Designing a nanobody against a bacterial carrier domain-containing protein

The target is a bacterial carrier domain-containing protein, or possibly one domain of it: MSIRSTILTQVEQVANEQNRKLATLTDDVVLMDTGLDSLCFAILVARLEDALGFDPFSSADDTNYPVTMGDFIKFYEDAAQ

The starting binder is a nanobody, numbered sequentially along its chain: QVQLQESGGGLVQPGGSLRLSCAASGSFKRIFAAGWYRQAPGKQREQVATIYLFGGTEYADSVKGRFTISRDNAKNTVYLQMNSLKPEDTAVYYCNALVMLPSREVEESWGQGTQVTVSS

Computed backbone of the complex, before any changes:
Amino acid sequence: MSIRSTILTQVEQVANEQNRKLATLTDDVVLMDTGLDSLCFAILVARLEDALGFDPFSSADDTNYPVTMGDFIKFYEDAAQ
Amino acid sequence: QVQLQESGGGLVQPGGSLRLSCAASGSFKRIFAAGWYRQAPGKQREQVATIYLFGGTEYADSVKGRFTISRDNAKNTVYLQMNSLKPEDTAVYYCNALVMLPSREVEESWGQGTQVTVSS
């Protein structure tokens, strides 16, 4: 399963479990507008670390944090290299 | 456990400025949200400002344009720059954070509070 597919699957699972209604998850949707709140993002990042085996945010500085869904996916894809 | 330590409170004149700091220490993986609440005498605790891991900020209407929240992830510290202070900003200011522990459990943590007094 690709990193993109893994991320999108986990986003849908977390939203469903937390009773959140998701926006359409295009690459240009702003993360804060997806329907996920900060608890959802915390759960999501924890599950992605379990699924993918790495945490790309441990070395990132404040100016490089993703803003959109596409940025978020790319952040993981770039760290996997 | 996570500990939050506030600093920067004090007495200031109306129209003045203060910068609050909240330093997180202890055993944790990541802060997903952090912010400031305040409680004035006889009032309920209210949200002042919150900063989220992915760059979003929220402000109470009463402080918009006057207060700015920021963070330094390398120092695990959140700041509240308070400008154009008014007597109604007088309160105890509490730091709050949503933190992932090494166990990957998520915990809400609170500081002890720092007094801000705006008075002539």

All structures and outcomes here are computed, so every change in binding is a prediction and not a measurement.

Round 1. What does A34M do in the binder's CDR1 loop?

Result: Predicted affinity falls. Neither alanine nor methionine makes steady contact with the target here. Elsewhere, the binder's Lys29 gains a salt bridge to the target's Asp55 and its Leu53 reaches the target's Phe57, so the contacts do not explain the loss. The starting design remains the current lead.

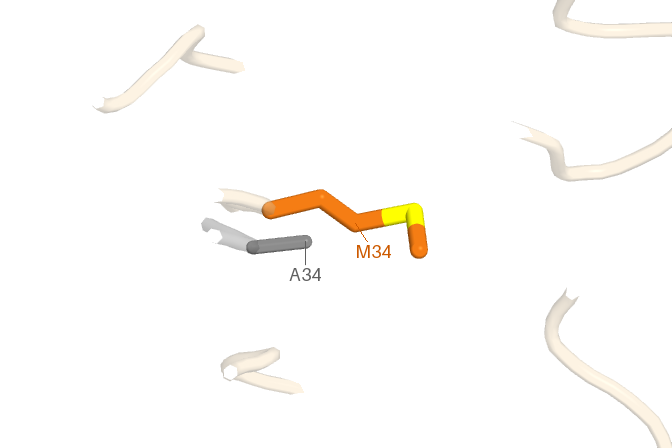
A34M, with no target residue near enough to draw; close-ups show the old side chain in gray, the new one in orange and target residues in blue. Dashes in these pictures mark polar contacts in a single prediction; the text counts only contacts that most of the models share.

Round 2. How does R30L, also in CDR1, compare?

Result: Predicted affinity rises. The binder's Arg30 forms a salt bridge with the target's Asp55 and lies against its Phe57. Leucine gives up the salt bridge and keeps the contact with the ring. A compact hydrophobic side chain probably suits that aromatic surface better, and an exposed salt bridge can be worth little when it must compete with water. R30L joins the current lead.

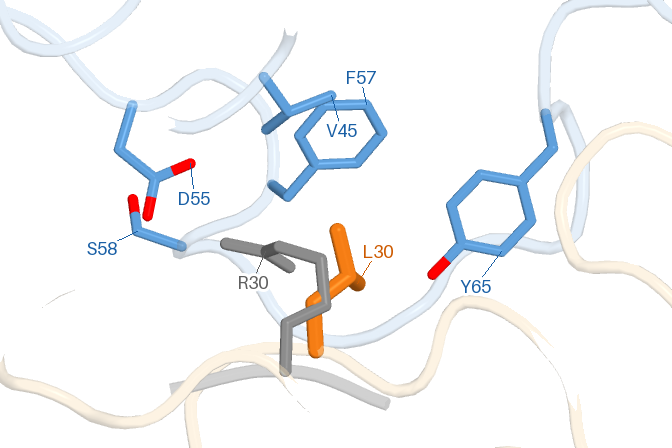
R30L beside the target's Val45, Asp55, Phe57 and Tyr65.

Round 3. What happens with R104K + V106I in CDR3?

Result: The pair raises predicted affinity. Lysine preserves the salt bridge from binder position 104 to the target's Asp50, while its chain rests against the target's Glu49 instead of Ala46. Isoleucine, like valine before it, touches the target's Ala42. Both swaps keep the local chemistry and may refine the fit, but neither can be credited alone. Both are carried forward.

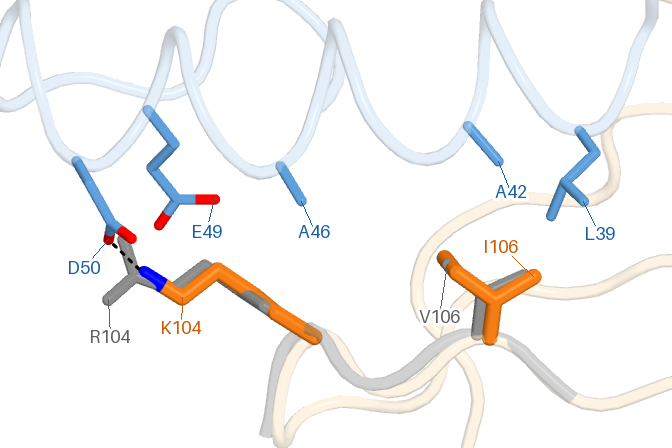
R104K + V106I with the target's Leu39, Ala42, Ala46, Glu49 and Asp50.

Round 4. What is the effect of F32W in CDR1?

Result: Predicted affinity falls sharply. The binder's Phe32 sits against Phe41, Ala42 and Val45 on a target helix. With tryptophan, the complex cannot be modelled reliably, so there are no new contacts to read. The likely explanation is that the larger double ring does not fit where phenylalanine does. Phe32 stays.

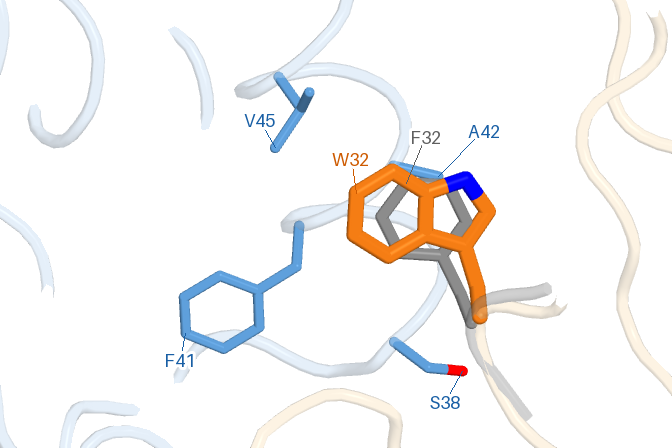
F32W near the target's Ser38, Phe41, Ala42 and Val45.

Round 5. How does F32W + K104D fare?

Result: There is a large fall in predicted affinity, and again no dependable structure. Aspartate replaces the binder lysine that pairs with the target's Asp50 and lies beside its Glu49, so repulsion would be expected. However, F32W causes a large fall by itself, which leaves the cost of K104D unknown. Neither swap is kept.

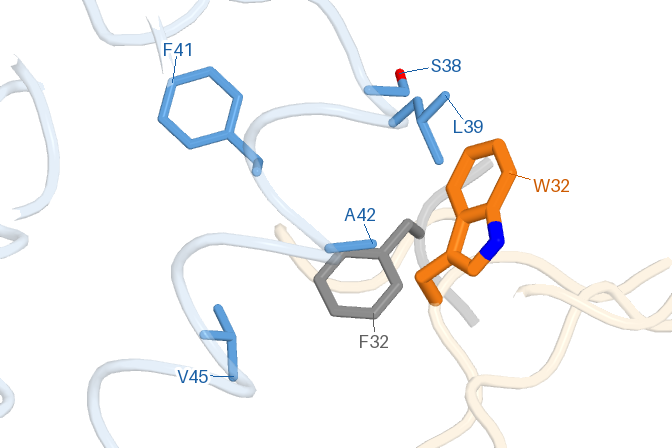
The F32W swap of this pair, with the target's Ser38, Leu39, Phe41, Ala42 and Val45.

Round 6. What comes of L30M + G55R, in CDR1 and CDR2?

Result: Predicted affinity falls steeply. The binder's Met30 keeps the contact with the target's Phe57 and adds Val45. Its Gly55 only grazes the target's Met32, whereas arginine reaches the target's Thr63. In CDR3, Met100 loses the target's Val45 and Lys104 loses its Glu49. Replacing glycine may strain the CDR2 loop, but the two swaps cannot be separated. The current lead is unchanged.

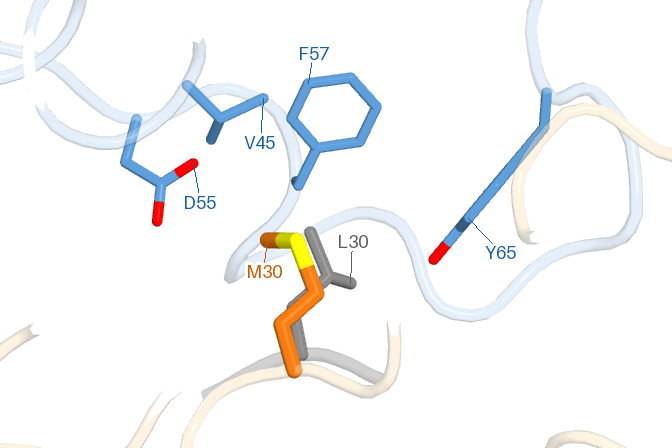
L30M among the target's Val45, Asp55, Phe57 and Tyr65.

Round 7. What does Y52E do in CDR2?

Result: The swap brings a large fall in predicted affinity. The binder's Tyr52 rests on the target's Met32. Glutamate still touches Met32 and adds a hydrogen bond to the target's Ser38, while the binder's Asn73 and Met100 gain contacts with the target's Tyr65 and Ala42, respectively. These additions evidently do not compensate. A charged group is probably a poor substitute for an aromatic ring against methionine, especially on an acidic target. Tyr52 stays.

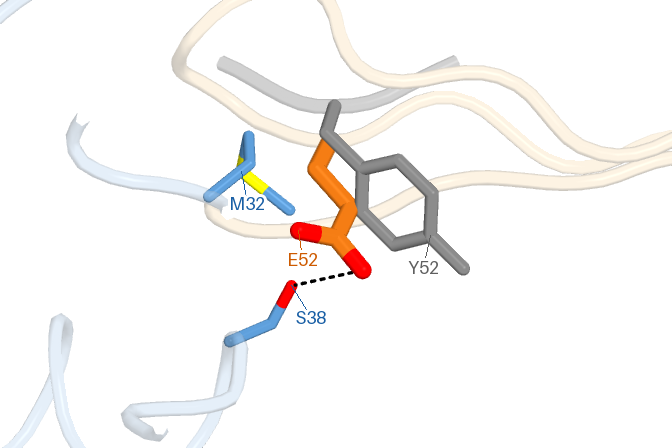
Y52E next to the target's Met32 and Ser38.

Round 8. How does the binder respond to K29E + L30V in CDR1?

Result: Predicted affinity falls a long way. The binder's Lys29 forms salt bridges with the target's Glu49 and Asp55, whereas glutamate puts a negative charge near Glu49. The binder shifts, and its Val30 meets the target's Ala42 instead of Phe57. Its Phe32 leaves the target's Phe41 and Val45 for Ser38 and Leu39, and its Tyr52 loses the target's Met32. Charge repulsion is a plausible cause, though the shorter valine may contribute. Both swaps are dropped.

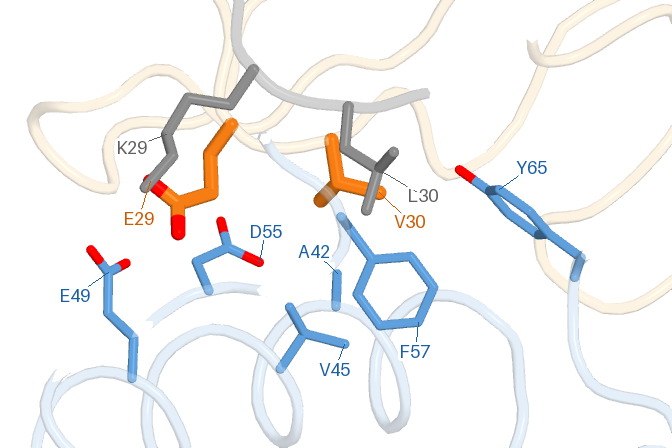
K29E + L30V with the target's Ala42, Val45, Glu49, Asp55, Phe57 and Tyr65.

Round 9. What follows from K104N in CDR3?

Result: Predicted affinity falls. Asparagine touches the target's Ala46 but gives up lysine's salt bridge to Asp50 and its contact with Glu49. The binder's Lys29 also loses its bridge to the target's Asp55, although Ile106 gains the target's Leu39 and Ile43. This single swap suggests that a long, positive side chain matters at position 104. Lys104 is retained.

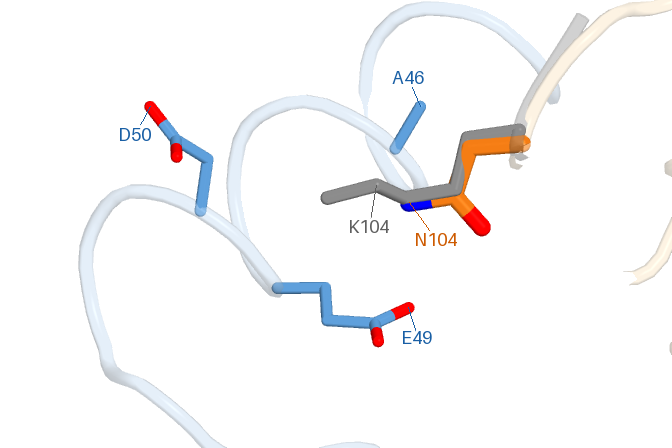
K104N beside the target's Ala46, Glu49 and Asp50.

Round 10. What does K29R + A33Y do in CDR1?

Result: Predicted affinity holds about steady. The binder's Arg29 makes the same salt bridges as lysine, to the target's Glu49 and Asp55. Its Tyr33 settles against the target's Ser38, which alanine only brushes. Either positive residue seems to serve at position 29, and the fuller contact with serine brings no evident benefit. The current lead stands.

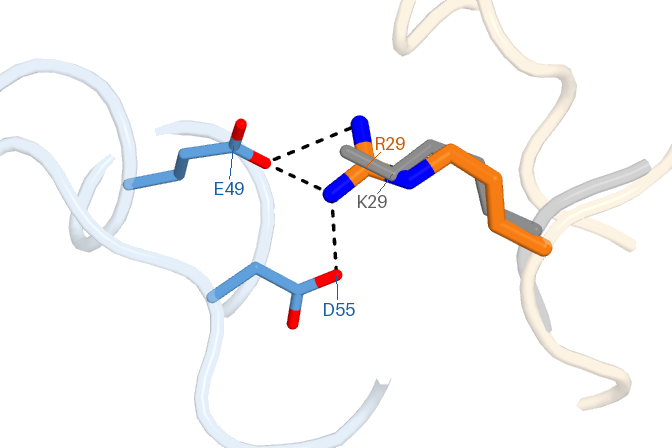
K29R with the target's Glu49 and Asp55.

Round 11. How does F32L + F54L, in CDR1 and CDR2, turn out?

Result: Predicted affinity falls heavily, and the model finds no reliable placement for the binder. In the current lead, Phe32 covers the target's Phe41, Ala42 and Val45, while Phe54 nestles among its Leu31, Phe41, Phe57, Pro66 and Phe72. Leucine is hydrophobic too, but it is smaller and lacks a flat ring, so it probably fills these sites poorly. Which swap costs more is unknown. Both phenylalanines stay.

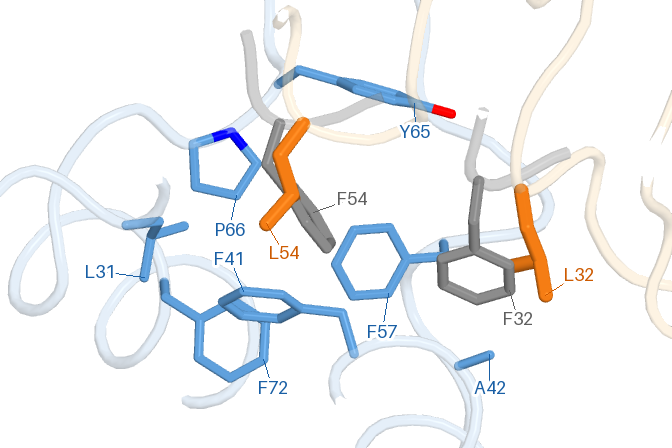
F32L + F54L with the target's Leu31, Phe41, Ala42, Phe57, Tyr65, Pro66 and Phe72.

Round 12. What about L53F + F54L in CDR2?

Result: The fall in predicted affinity is large, with no trustworthy structure to inspect. The swaps move the ring from binder position 54, in the target's hydrophobic pocket, to position 53, where leucine touches the target's Tyr65. A ring next door apparently cannot stand in for Phe54. F54L is shared with the previous round and is a natural suspect, but it is not tested alone. Neither swap is adopted.

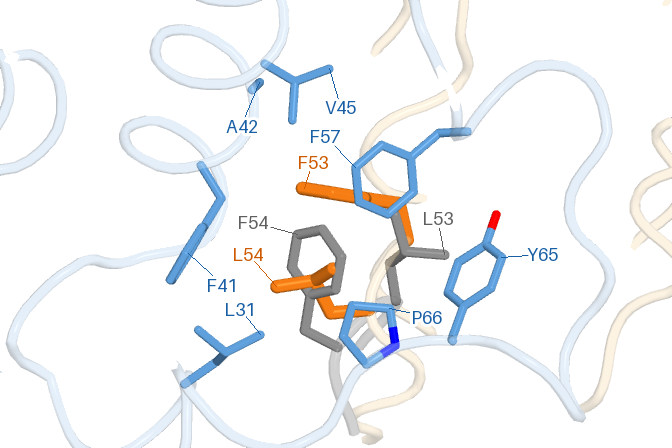
L53F + F54L near the target's Leu31, Phe41, Val45, Phe57, Tyr65 and Pro66.

Round 13. What is the effect of M100L + E108D in CDR3?

Result: Predicted affinity rises. The binder's Met100 touches the target's Val45 and Ala46, and leucine keeps only Ala46. Position 108 has no lasting contact as either acid. Nearby, the binder's Lys104 fits more closely against the target's Asp50, and Ile106 gains the target's Leu39 and Ile43. CDR3 may now sit better along the helix, though either swap could be responsible. Both enter the current lead.

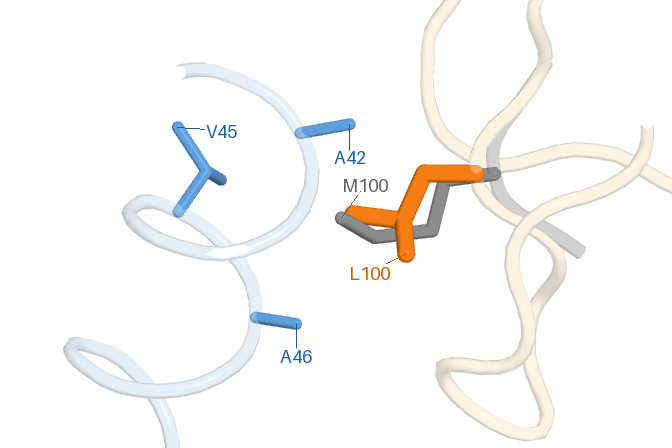
M100L beside the target's Ala42, Val45 and Ala46.

Round 14. What happens with A33Y + E107L, in CDR1 and CDR3?

Result: Predicted affinity is essentially unchanged. The binder's Tyr33 again leans on the target's Ser38, and position 107 stays clear of the target as glutamate or leucine. The binder's Lys104 picks up the target's Ala46. As in round 10, a pair that adds bulk at position 33 brings no clear gain. The swaps are left out.

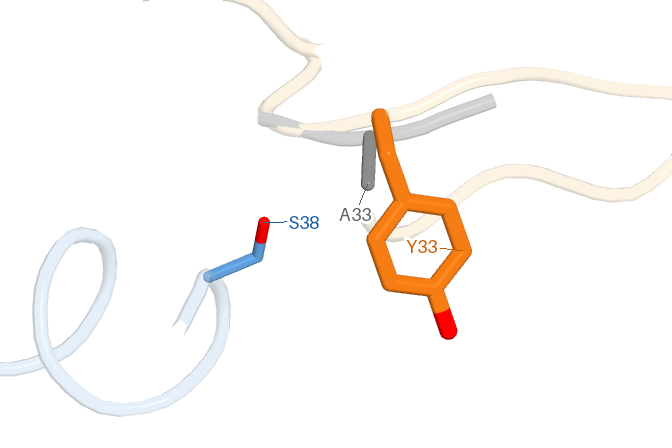
A33Y next to the target's Ser38.

Round 15. How does L53Y + K104Y, in CDR2 and CDR3, compare?

Result: Predicted affinity falls markedly. The binder moves, and its Tyr53 meets the target's Val45 and Phe57 instead of Tyr65, with a hydrogen bond to the target's Asp55. Its Tyr104 touches the target's Ile43 and Arg47 and trades the Asp50 salt bridge for a hydrogen bond. The binder's Lys29 leaves the target's Glu49 and Asp55 for Asp50, and Leu30 loses the target's Phe57. Losing the charge at 104 may contribute, as may the ring at 53. The current lead keeps its place.

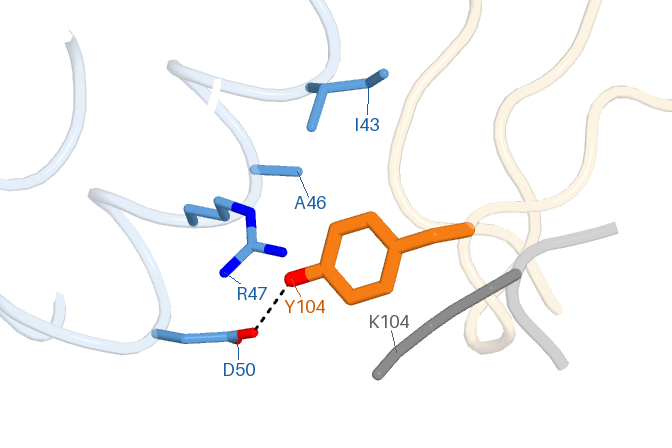
K104Y with the target's Ile43, Ala46, Arg47 and Asp50, the old binder overlaid on the new pose.

Round 16. What does K104G + I106P do in CDR3?

Result: A large fall in predicted affinity follows. The binder's Gly104 has no side chain to reach the target's Glu49 and Asp50, and Pro106 keeps the target's Leu39 but loses Ala42 and Ile43. The binder shifts, breaking the salt bridges from its Lys29 and moving its Leu30 from the target's Phe57 to Ala42. Both swaps remove contacts and could also reshape the loop, so neither takes the blame alone. Both are discarded.

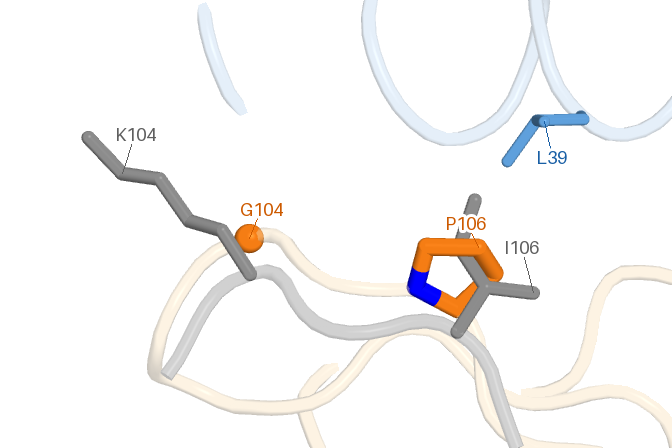
K104G + I106P near the target's Leu39, the old binder overlaid on the new pose.

Round 17. How does Y52L fare in CDR2?

Result: Predicted affinity falls. Leucine touches the target's Met32 just as the binder's Tyr52 does, so the contact partner alone does not explain the difference. The loss is smaller than with glutamate, which suggests that this spot prefers an uncharged side chain and is best served by a broad ring. Tyr52 is kept.

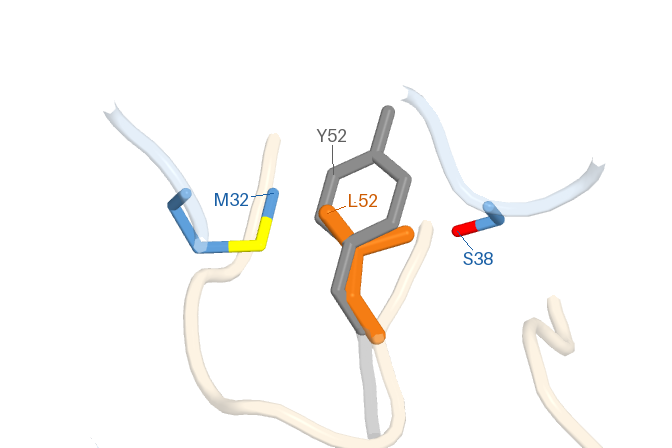
Y52L beside the target's Met32 and Ser38.

Round 18. What comes of E58D + V99F, in CDR2 and CDR3?

Result: Predicted affinity barely moves. Neither binder position holds a steady contact before or after, although Leu100 gains the target's Val45. The pair appears to be tolerated away from the contact surface, and it is not carried forward.

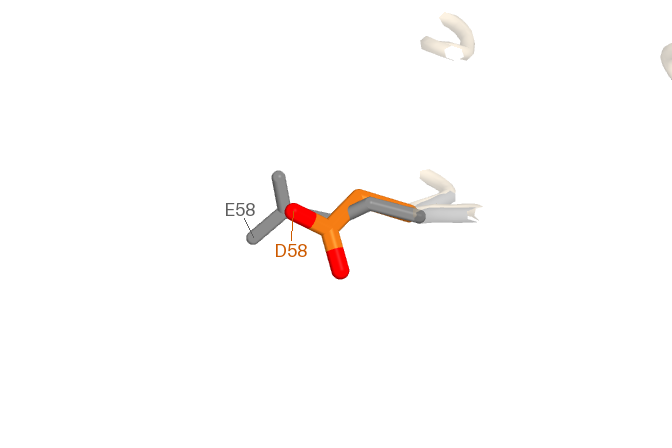
E58D, with no target residue close enough to be drawn.

The best design is the lead from round 13, carrying R30L + M100L + R104K + V106I + E108D. Its predicted affinity is far above that of the start, and its interface is modelled with confidence.

Its sequence is: QVQLQESGGGLVQPGGSLRLSCAASGSFKLIFAAGWYRQAPGKQREQVATIYLFGGTEYADSVKGRFTISRDNAKNTVYLQMNSLKPEDTAVYYCNALVLLPSKEIEDSWGQGTQVTVSS

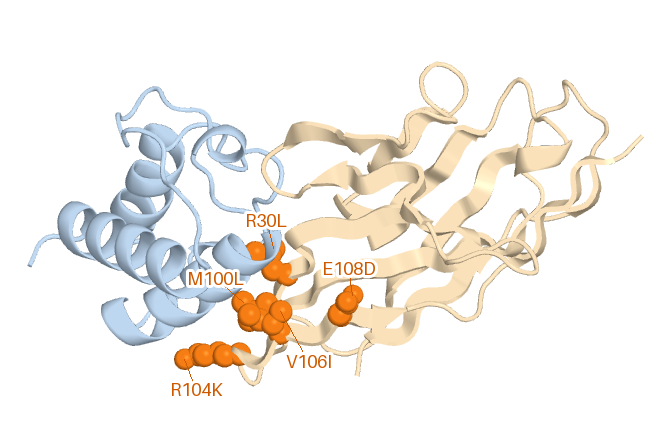
The final complex, with the target in pale blue, the binder in pale orange and the side chains that differ from the start as orange spheres.

For this target, the predictions favor a hydrophobic core with positive charges beside it. The binder's Phe32 lies on the target's Phe41, Ala42 and Val45, and its Phe54 fills the pocket of Leu31, Phe41, Phe57, Pro66 and Phe72. Around them, the models prefer tyrosine at binder position 52 against the target's Met32, and leucine over arginine at 30 against its Phe57. The binder's Leu53 covers the target's Tyr65, while Leu98, Leu100 and Ile106 supply aliphatic side chains along the target helix from Ser38 to Ala46. Binder positions 29 and 104 are best kept long and positive, the first facing the target's Glu49 and Asp55 and the second its Asp50.

The predictions argue against tryptophan at binder position 32, glutamate or leucine at 52, methionine at 34 and loss of the charge at 104. On evidence from paired swaps only, they also discourage an acid at 29, leucine at 54, aromatic rings at 53, arginine at 55 and proline at 106. An added contact or hydrogen bond is no guarantee of higher predicted affinity, and the favored changes refine the fit while leaving the aromatic core and the positive charges at 29 and 104 in place.